The target was a DUF3052 family protein from Streptomyces.

Target sequence: MGYAETMRLRAGQAVREIGADDDTDDEIRDDVRRVTGRELLDDTSEEVADAVLWWWREGDGDLVSELTDEAGPLVEGGSIWVLTPRQGKPGHIPVLEMAELADDAGLRVRVATPLGSWTGHDLYRP

Starting nanobody, numbered sequentially along its chain: QVQLVESGGGLVQAGGSLRLSCAASGRVSGIKYMGWFRQAPGKERDIVAAIRLSTGRTYYADSVKGRFTISRDNAKNTVYLQMNSLKPEDTAVYYCNAVYRDASTRLSGESWGQGTQVTVSS

Co-folded model of the target and the binder:
């Protein structure tokens, strides 16, 4: 039910959004805004994010390189939530593959969980 | 197209050990990763360990690192999970997962086993 609660987001947190497109789930975005009480940060913001909401489909680019770039401005203890389409949908990345990609970027996967028609992967700096 | 059969689960006392096996059959030549997940009642299915079959590169969840070891026998298309120093928190159904890709970058698939129960008593 609570997407933001599932992602362990709380009031006042800054969440940067990356990769939003026509296929994104507005219910997830709206719940994040509701729970945090804030608009999502975009690429023009200089603010340090507490978490990242990243809509990623296999084929969007070099995920390892982009994760490496994004992990730097994240607050200590923050999460990069990489949302891929669920199993059976175009652009899905299996969890075992995501774990290797995260490891290549110096990150760990804490959990992977269903978020509507997406799978959320909680990536963090160990 | 890929069938997975887990074995080796059971009841064990805290501090004990178990070894899980997962044998793959069917179209096994395309398997890239195999690994283990676990699911306790009311919880999500969490990654435990993974291995890339071509290189033997491993990944472990932080909660099991140093206690569990994943290994492979490519001749038998089988992976193993050696679980040592078991804790009650390790109690779950353990599932084997295989990720396979054909020679084309457009195909990706996953197969899951039916699961094997591991129960760690205090």
């Amino acid at each position: 039910m609570g997407y933001a609660e599932t992602m362990r987001l709380r009031a006042g947190q800054a969440v940067r959004e990356i990769g939003a497109d026509d296929d994104t789930d507005d219910e997830i975005r709206d719940d994040v805004r509701r729970v945090t009480g804030r608009e999502l940060l975009d690429d023009t913001s200089e603010e340090v994010a507490d978490a990242v909401l990243w809509w990623w489909r296999e084929g969007d680019g070099d995920l390892v390189s982009e994760l490496t770039d994004e992990a730097g401005p994240l607050v200590e203890g923050g999460s990069i939530w990489v949302l891929t389409p669920r199993q059976g949908k175009p652009g899905h990345i299996p969890v075992l593959e995501m774990a290797e990609l995260a490891d290549d970027a110096g990150l760990r996967v804490r959990v992977a969980t269903p978020l509507g028609s997406w799978t959320g992967h909680d990536l963090y700096r160990p | 197209q890929v069938q997975l059969v887990e074995s080796g689960g059971g009841l064990v006392q805290a501090g004990g050990s178990l070894r899980l096996s997962c044998a793959a059959s069917g179209r096994v030549s395309g398997i890239k990763y195999m690994g283990w997940f676990r699911q306790a009642p009311g919880k999500e299915r969490d990654i435990v360990a993974a291995i890339r079959l071509s290189t033997g590169r491993t990944y472990y969840a932080d909660s099991v690192k140093g206690r569990f070891t994943i290994s492979r026998d490519n001749a038998k298309n089988t992976v193993y999970l050696q679980m040592n120093s078991l804790k009650p928190e390790d109690t779950a159904v353990y599932y084997c997962n295989a990720v396979y890709r054909d020679a084309s970058t457009r195909l990706s698939g996953e197969s899951w086993g039916q699961g094997t129960q591991v129960t760690v008593s205090s």

Every structure and binding outcome described here was computed, not measured.

## Variant 1

The first edits were Val99→Ala + Ser108→Pro, in the binder's CDR3 loop. Val99 had rested against target Pro94 and Leu96, while Ser108 grazed Pro94. Relative to the starting design, predicted affinity was raised.

Ala99 kept only the Pro94 contact, and Pro108 settled against target His92 and Pro94. Proline may have stiffened the loop in a useful shape, though neither edit was tested alone. This variant became the parent, the base for further edits.

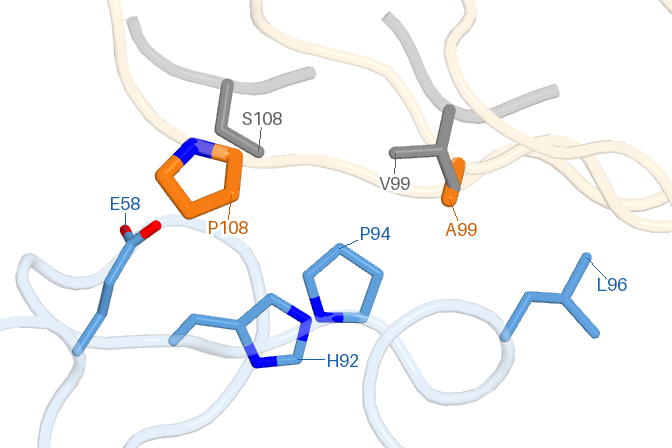
Ser108→Pro and Val99→Ala near target His92, Pro94 and Leu96, with old side chains gray, new ones orange and target residues blue. The close-ups each come from a single predicted structure, whose polar contacts are dashed; the text counts only contacts that most of the models share.

## Variant 2

Met34→Leu + Glu110→Lys changed a methionine that skimmed target Leu96 and a glutamate that touched target Pro94 and hydrogen-bonded to Gln87 and the Val95 backbone. The pair was predicted to reduce affinity sharply.

No reliable pose emerged. Lysine's side chain cannot accept a hydrogen bond from a backbone amide, which may have mattered.

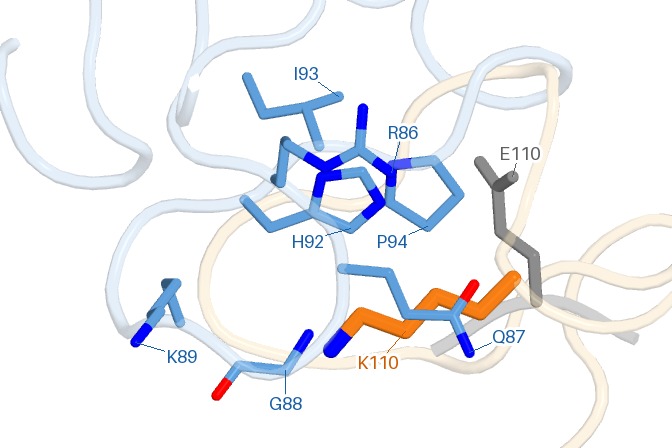
Glu110→Lys overlaid on the parent's pose, near target Gln87, His92 and Pro94.

## Variant 3

Tyr59→Lys + Ala99→Trp replaced a CDR2 tyrosine that lay against target Ala99, Asp103 and Arg108 and hydrogen-bonded to the Val109 backbone. The binder's own Ala99 had touched target Pro94. With these edits, modelled binding appeared greatly diminished.

The binder could not be placed with confidence. Tryptophan may have been too bulky beside Pro94, or lysine repelled by Arg108.

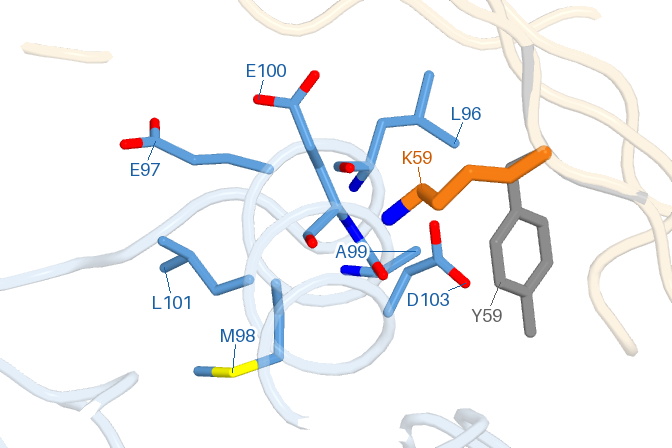
Tyr59→Lys overlaid on the parent's pose, near target Ala99, Glu100 and Asp103.

## Variant 4

Arg57→Asp + Asn97→Lys altered an arginine salt-bridged to target Glu100, Asp103 and Asp104, and an asparagine touching target Leu96. The variant was expected to leave the binder far less able to bind.

It had no dependable pose. Aspartate facing an acidic helix and lysine beside a hydrophobic leucine were both plausible liabilities.

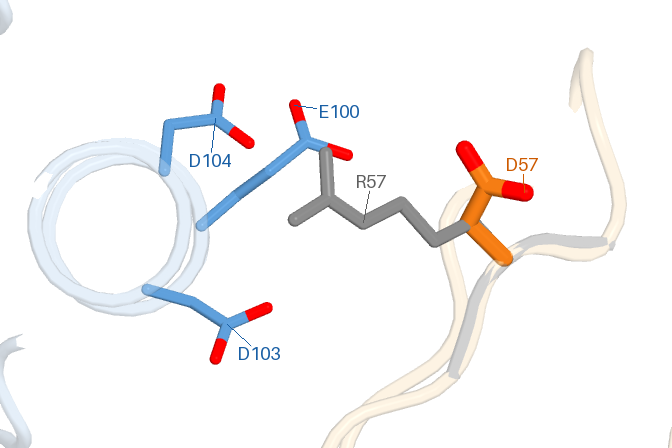
Arg57→Asp overlaid on the parent's pose, near target Glu100, Asp103 and Asp104.

## Variant 5

Next came Tyr59→Asp + Glu110→Tyr. The old side chains had hydrogen-bonded to the target backbone at Val109 and Val95, respectively. Relative to the parent, predicted affinity was lowered substantially.

The complex was too uncertain to reveal contacts. Aspartate may have been repelled by target Asp103, and tyrosine may have fitted poorly in the glutamate's place.

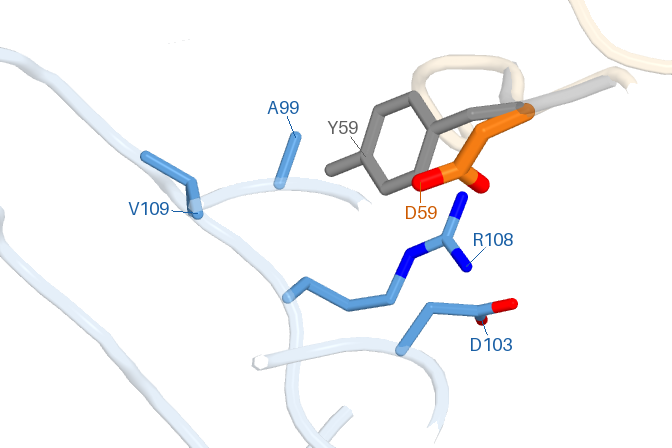
Tyr59→Asp overlaid on the parent's pose, near target Ala99, Asp103, Arg108 and Val109.

## Variant 6

Gly35→Asp + Arg101→Gln changed a glycine just within reach of target Leu96 and an arginine paired with target Glu58. The edits were predicted to reduce affinity severely.

The binder adopted another pose, in which neither new residue held a steady target contact. Losing the salt bridge or bringing charge near Leu96 could have displaced it.

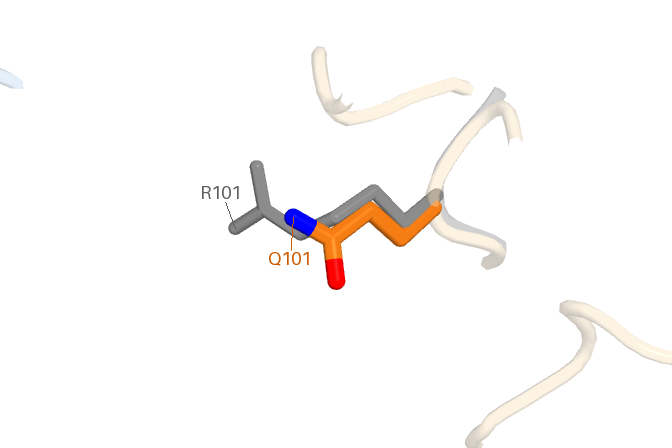
Arg101→Gln, with the parent overlaid on the variant's pose.

## Variant 7

Asn97→Asp + Ala99→Pro affected binder residues lying against target Leu96 and Pro94, respectively. In their presence, computed binding appeared much diminished.

The pose changed: Asp97 hydrogen-bonded to target Gln87, while Pro99 touched Pro94. A carboxylate was perhaps unwelcome beside Leu96, or proline distorted the CDR3 backbone.

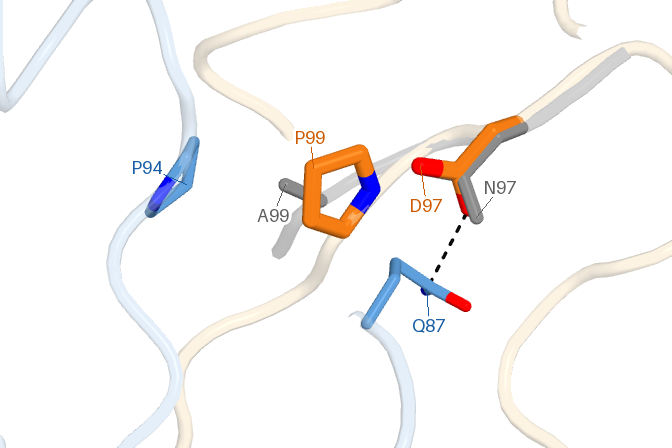
Asn97→Asp and Ala99→Pro near target Gln87 and Pro94, with the parent overlaid on the variant's pose.

## Variant 8

Tyr33→Ile + Arg52→Leu replaced a tyrosine covering target Leu96, Glu97 and Glu100, with a hydrogen bond to the last, and an arginine salt-bridged to that same glutamate. The variant was modelled as less able to bind.

Ile33 touched the same residues and Leu52 reached Glu100, but the polar bonds were gone. Hydrocarbon side chains probably compensated the glutamate's charge poorly.

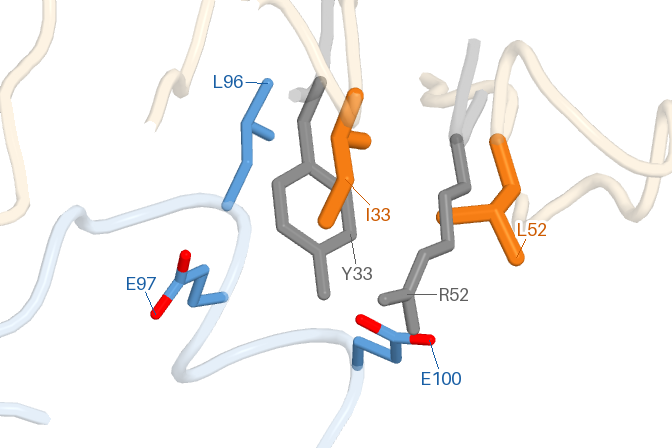
Tyr33→Ile and Arg52→Leu beside target Leu96, Glu97 and Glu100.

## Variant 9

The edits were Arg57→Tyr + Glu110→Thr. The arginine had engaged the target's acidic helix, and the glutamate its Gln87, Pro94 and Val95. Against the parent, predicted affinity was lowered.

Tyr57 hydrogen-bonded to target Asp103 and Thr110 to Gln87. These bonds apparently did not repay the loss of the arginine's salt bridges and the Val95 backbone bond.

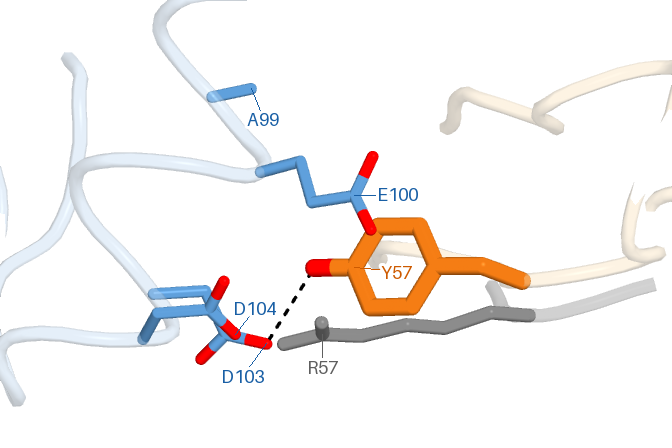
Arg57→Tyr beside target Glu100, Asp103 and Asp104.

## Variant 10

Lys32→Glu + Tyr33→Phe + Tyr59→His changed a lysine that brushed target Glu97 and tyrosines hydrogen-bonded to target Glu100 and the Val109 backbone, respectively. Together they were predicted to enhance affinity.

Phe33 kept the ring's packing without its hydrogen bond, His59 touched only target Asp103, and Glu32 sat near the like-charged Glu97. Those contacts did not explain the gain. It may have arisen in CDR3, where Leu107 now met target Gly88 and Pro108 formed a backbone-to-backbone hydrogen bond with it. All three edits were carried forward.

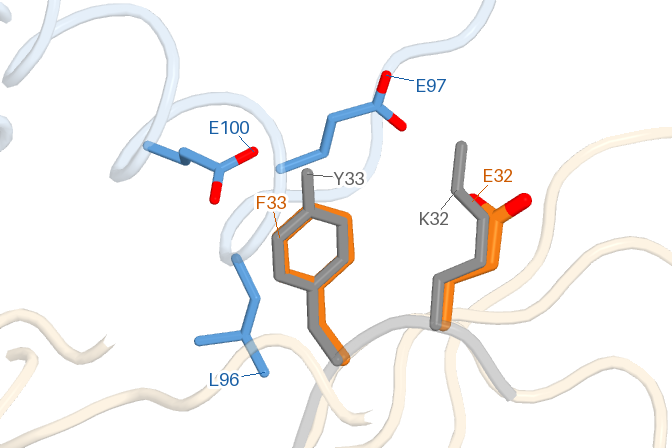
Tyr33→Phe and Lys32→Glu beside target Leu96, Glu97 and Glu100.

## Variant 11

Arg57→Tyr + Arg101→Tyr replaced one arginine paired with target Glu100, Asp103 and Asp104, and another paired with Glu58 and Glu97. With both edits, predicted binding appeared greatly diminished against the new parent.

Tyr57 again hydrogen-bonded to Asp103, Tyr101 found no stable partner, and CDR3 lost its hold on target Gly88 and Pro90. Removing positive charge opposite so acidic a surface was the likely cost.

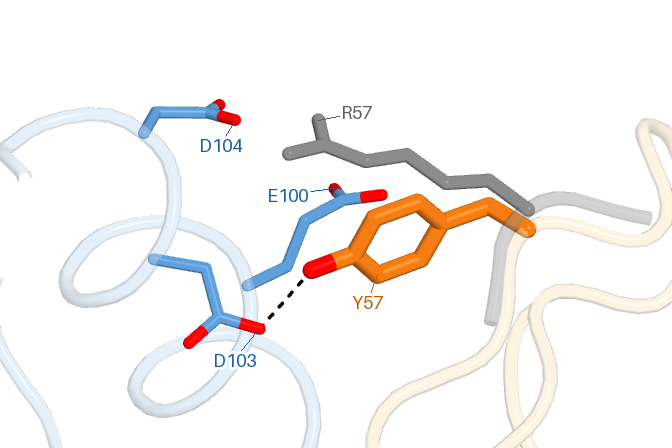
Arg57→Tyr beside target Glu100, Asp103 and Asp104.

## Variant 12

Arg57→Asn + Asn97→Leu + Glu110→Ser altered the arginine on the acidic helix, the asparagine on target Leu96, and the glutamate bonded to target Gln87, His92 and Val95. The variant was expected to be less able to bind.

Asn57 hydrogen-bonded to target Glu100, Leu97 stayed on Leu96, and Ser110 retained only its backbone's bond to Gln87. The shorter, neutral residues at binder positions 57 and 110 probably could not replace the charged ones.

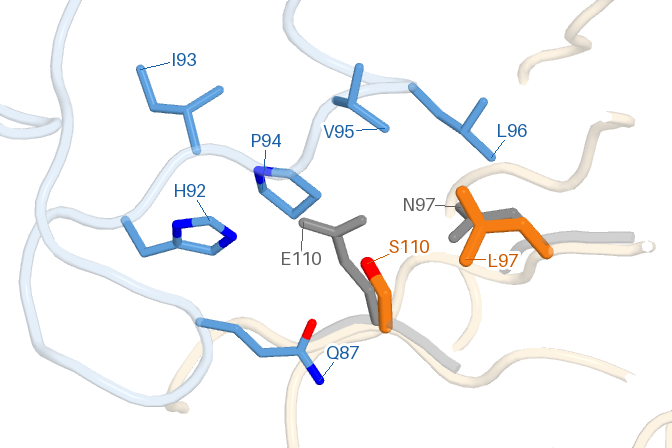
Glu110→Ser and Asn97→Leu near target Gln87, His92, Val95 and Leu96.

## Variant 13

Leu53→Val + Gly109→Leu followed. The leucine had made no lasting target contact, and the glycine only skimmed target Gln87 and Pro94. Relative to the parent, computed affinity was raised.

Val53 also lacked a steady contact, and Leu109 merely brushed target Gln87, Gly88 and Pro94. Salt bridges to target Asp103 and Glu97 were lost, so the contacts offered no clear explanation. Replacing a flexible glycine may have steadied CDR3. Both edits entered the parent.

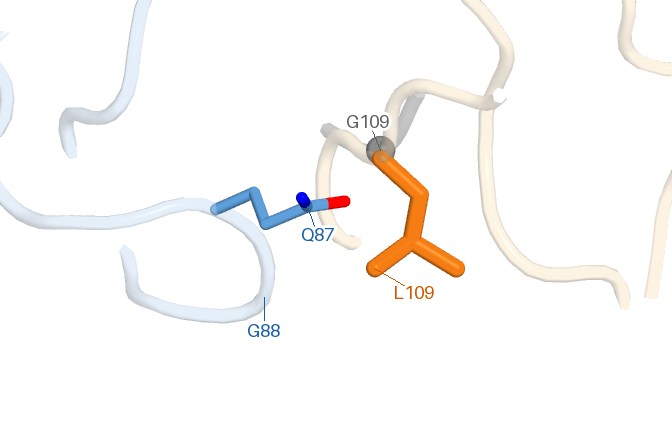
Gly109→Leu near target Gln87 and Gly88.

## Variant 14

Arg57→Leu + Pro108→Gln changed the arginine now bridging target Glu100 and Asp104, and the proline that lay on target His92 and Pro94 and bonded to the Gly88 backbone. The pair was predicted to reduce affinity.

Leu57 made no consistent contact. Gln108 kept Pro94 and hydrogen-bonded to target Glu97, but gave up His92 and Gly88. Losses at either site could have been responsible.

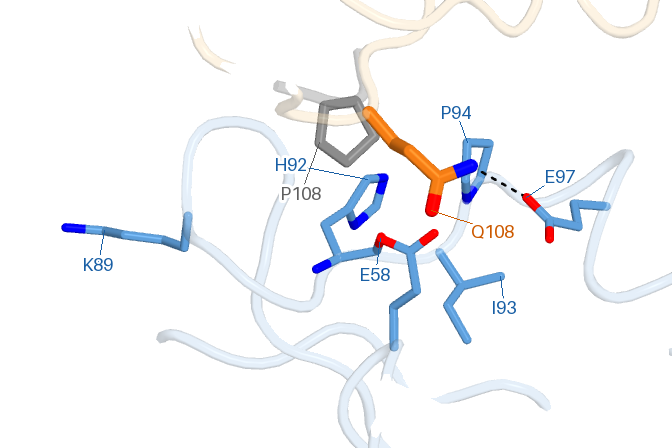
Pro108→Gln near target His92, Pro94 and Glu97.

## Variant 15

Phe33→Leu + Asn97→Ile + Leu109→Val replaced the ring spanning target Leu96, Glu97 and Glu100, the asparagine on Leu96, and the leucine grazing target Gln87, Gly88 and Pro94. In their presence, modelled binding appeared strongly diminished.

Ile97 still touched Leu96, but Val109 no longer reached Pro94. Leu33 lost Glu100, as did the binder's Arg57, and its His59 stopped hydrogen-bonding there. A looser hold on that glutamate may have explained the drop.

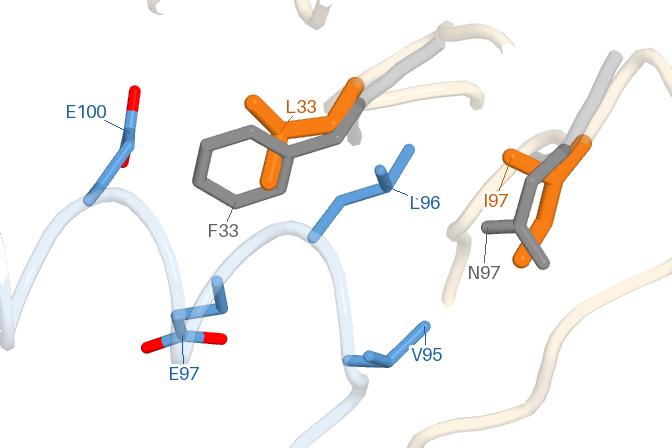
Phe33→Leu and Asn97→Ile near target Val95, Leu96, Glu97 and Glu100.

## Variant 16

Ala99→Val + Leu109→Ala changed the binder's alanine on target Pro94 and its leucine lightly touching the target loop around Gly88. The variant was predicted to be far less able to bind.

Val99 regained target Leu96, while Ala109 only grazed Gln87. Binder Leu107 left Gly88, and binder His59 left target Glu100. More bulk at 99 or less at 109 may have shifted how the binder sat.

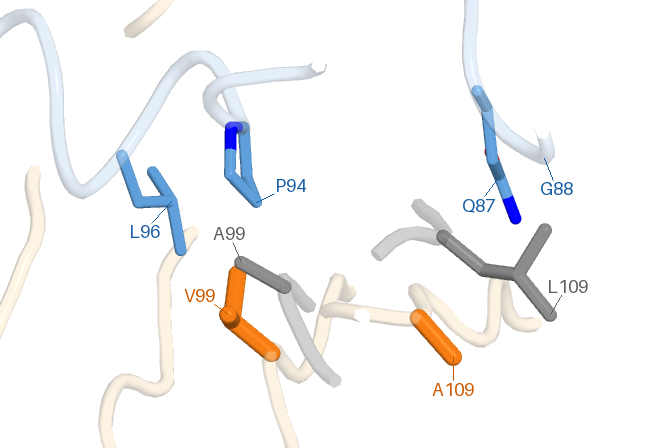
Ala99→Val and Leu109→Ala near target Gln87, Gly88, Pro94 and Leu96.

## Variant 17

The edits were Arg52→Glu + Arg101→Tyr. These arginines had formed salt bridges with target Glu100 and Glu58, respectively. Relative to the parent, predicted affinity was lowered steeply.

Glu52 put negative charge beside Glu100, Tyr101 had no steady partner, and binder His59 lost its hydrogen bonds to the helix. Repulsion probably compounded the missing salt bridges.

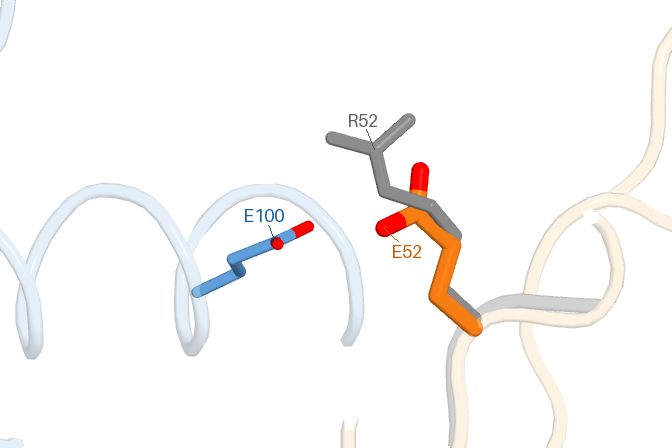
Arg52→Glu beside target Glu100.

## Variant 18

Pro108→Ile + Leu109→Phe replaced the proline contacting target Gly88, His92 and Pro94, and the loosely engaged leucine next to it. The pair was predicted to preserve affinity at about the parent's level.

Ile108 reproduced the proline's contacts, including the backbone bond, and Phe109 rested on Gly88. These positions seemed to tolerate other sizeable hydrophobic residues. The parent was retained.

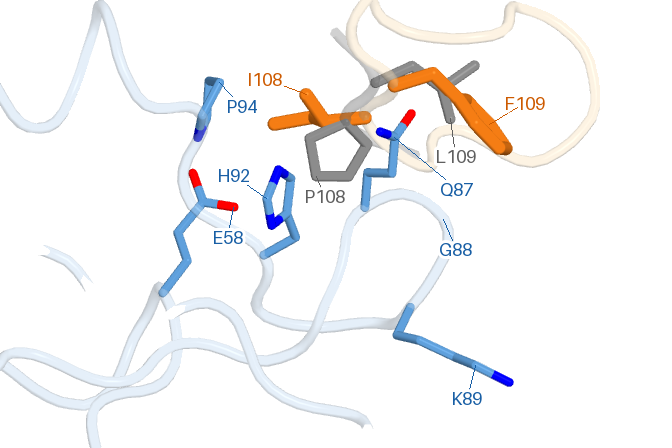
Pro108→Ile and Leu109→Phe near target Gly88, His92 and Pro94.

## The resulting design

Variant 13 was the best overall, with a confidently modelled interface and predicted binding far better than the start. It carried Lys32→Glu + Tyr33→Phe + Leu53→Val + Tyr59→His + Val99→Ala + Ser108→Pro + Gly109→Leu.

Final sequence: QVQLVESGGGLVQAGGSLRLSCAASGRVSGIEFMGWFRQAPGKERDIVAAIRVSTGRTHYADSVKGRFTISRDNAKNTVYLQMNSLKPEDTAVYYCNAAYRDASTRLPLESWGQGTQVTVSS

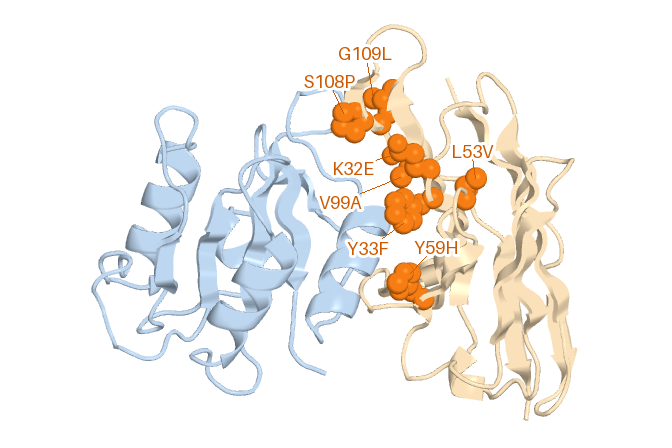
The whole final complex, with the target pale blue, the binder pale orange and side chains that differ from the start as orange spheres.

## What the predictions favored

Because edits always came in groups, preferences at single positions remained inferences. The clearest was for positive charge facing the target's acids: binder Arg52 and Arg57 against the helix bearing Glu100, Asp103 and Asp104, and binder Arg101 against target Glu58. Histidine at binder position 59 supplied hydrogen bonds to the same helix.

Around the target's hydrophobic Pro94, Val95 and Leu96, the favored binder had aromatic rings at 33 and the unedited 37, a neutral asparagine at 97 and a small alanine at 99. Along the target loop from Gln87 to Pro94, the predictions favored hydrophobic residues at binder positions 107 to 109, with proline or isoleucine at 108 and leucine or phenylalanine at 109. They also favored glutamate at 110, which reached target His92 and the Val95 backbone.

The predictions argued against removing those arginines or Glu110, placing charge at binder positions 35 or 97 beside target Leu96, putting lysine or aspartate at binder position 59, and enlarging the binder's Ala99.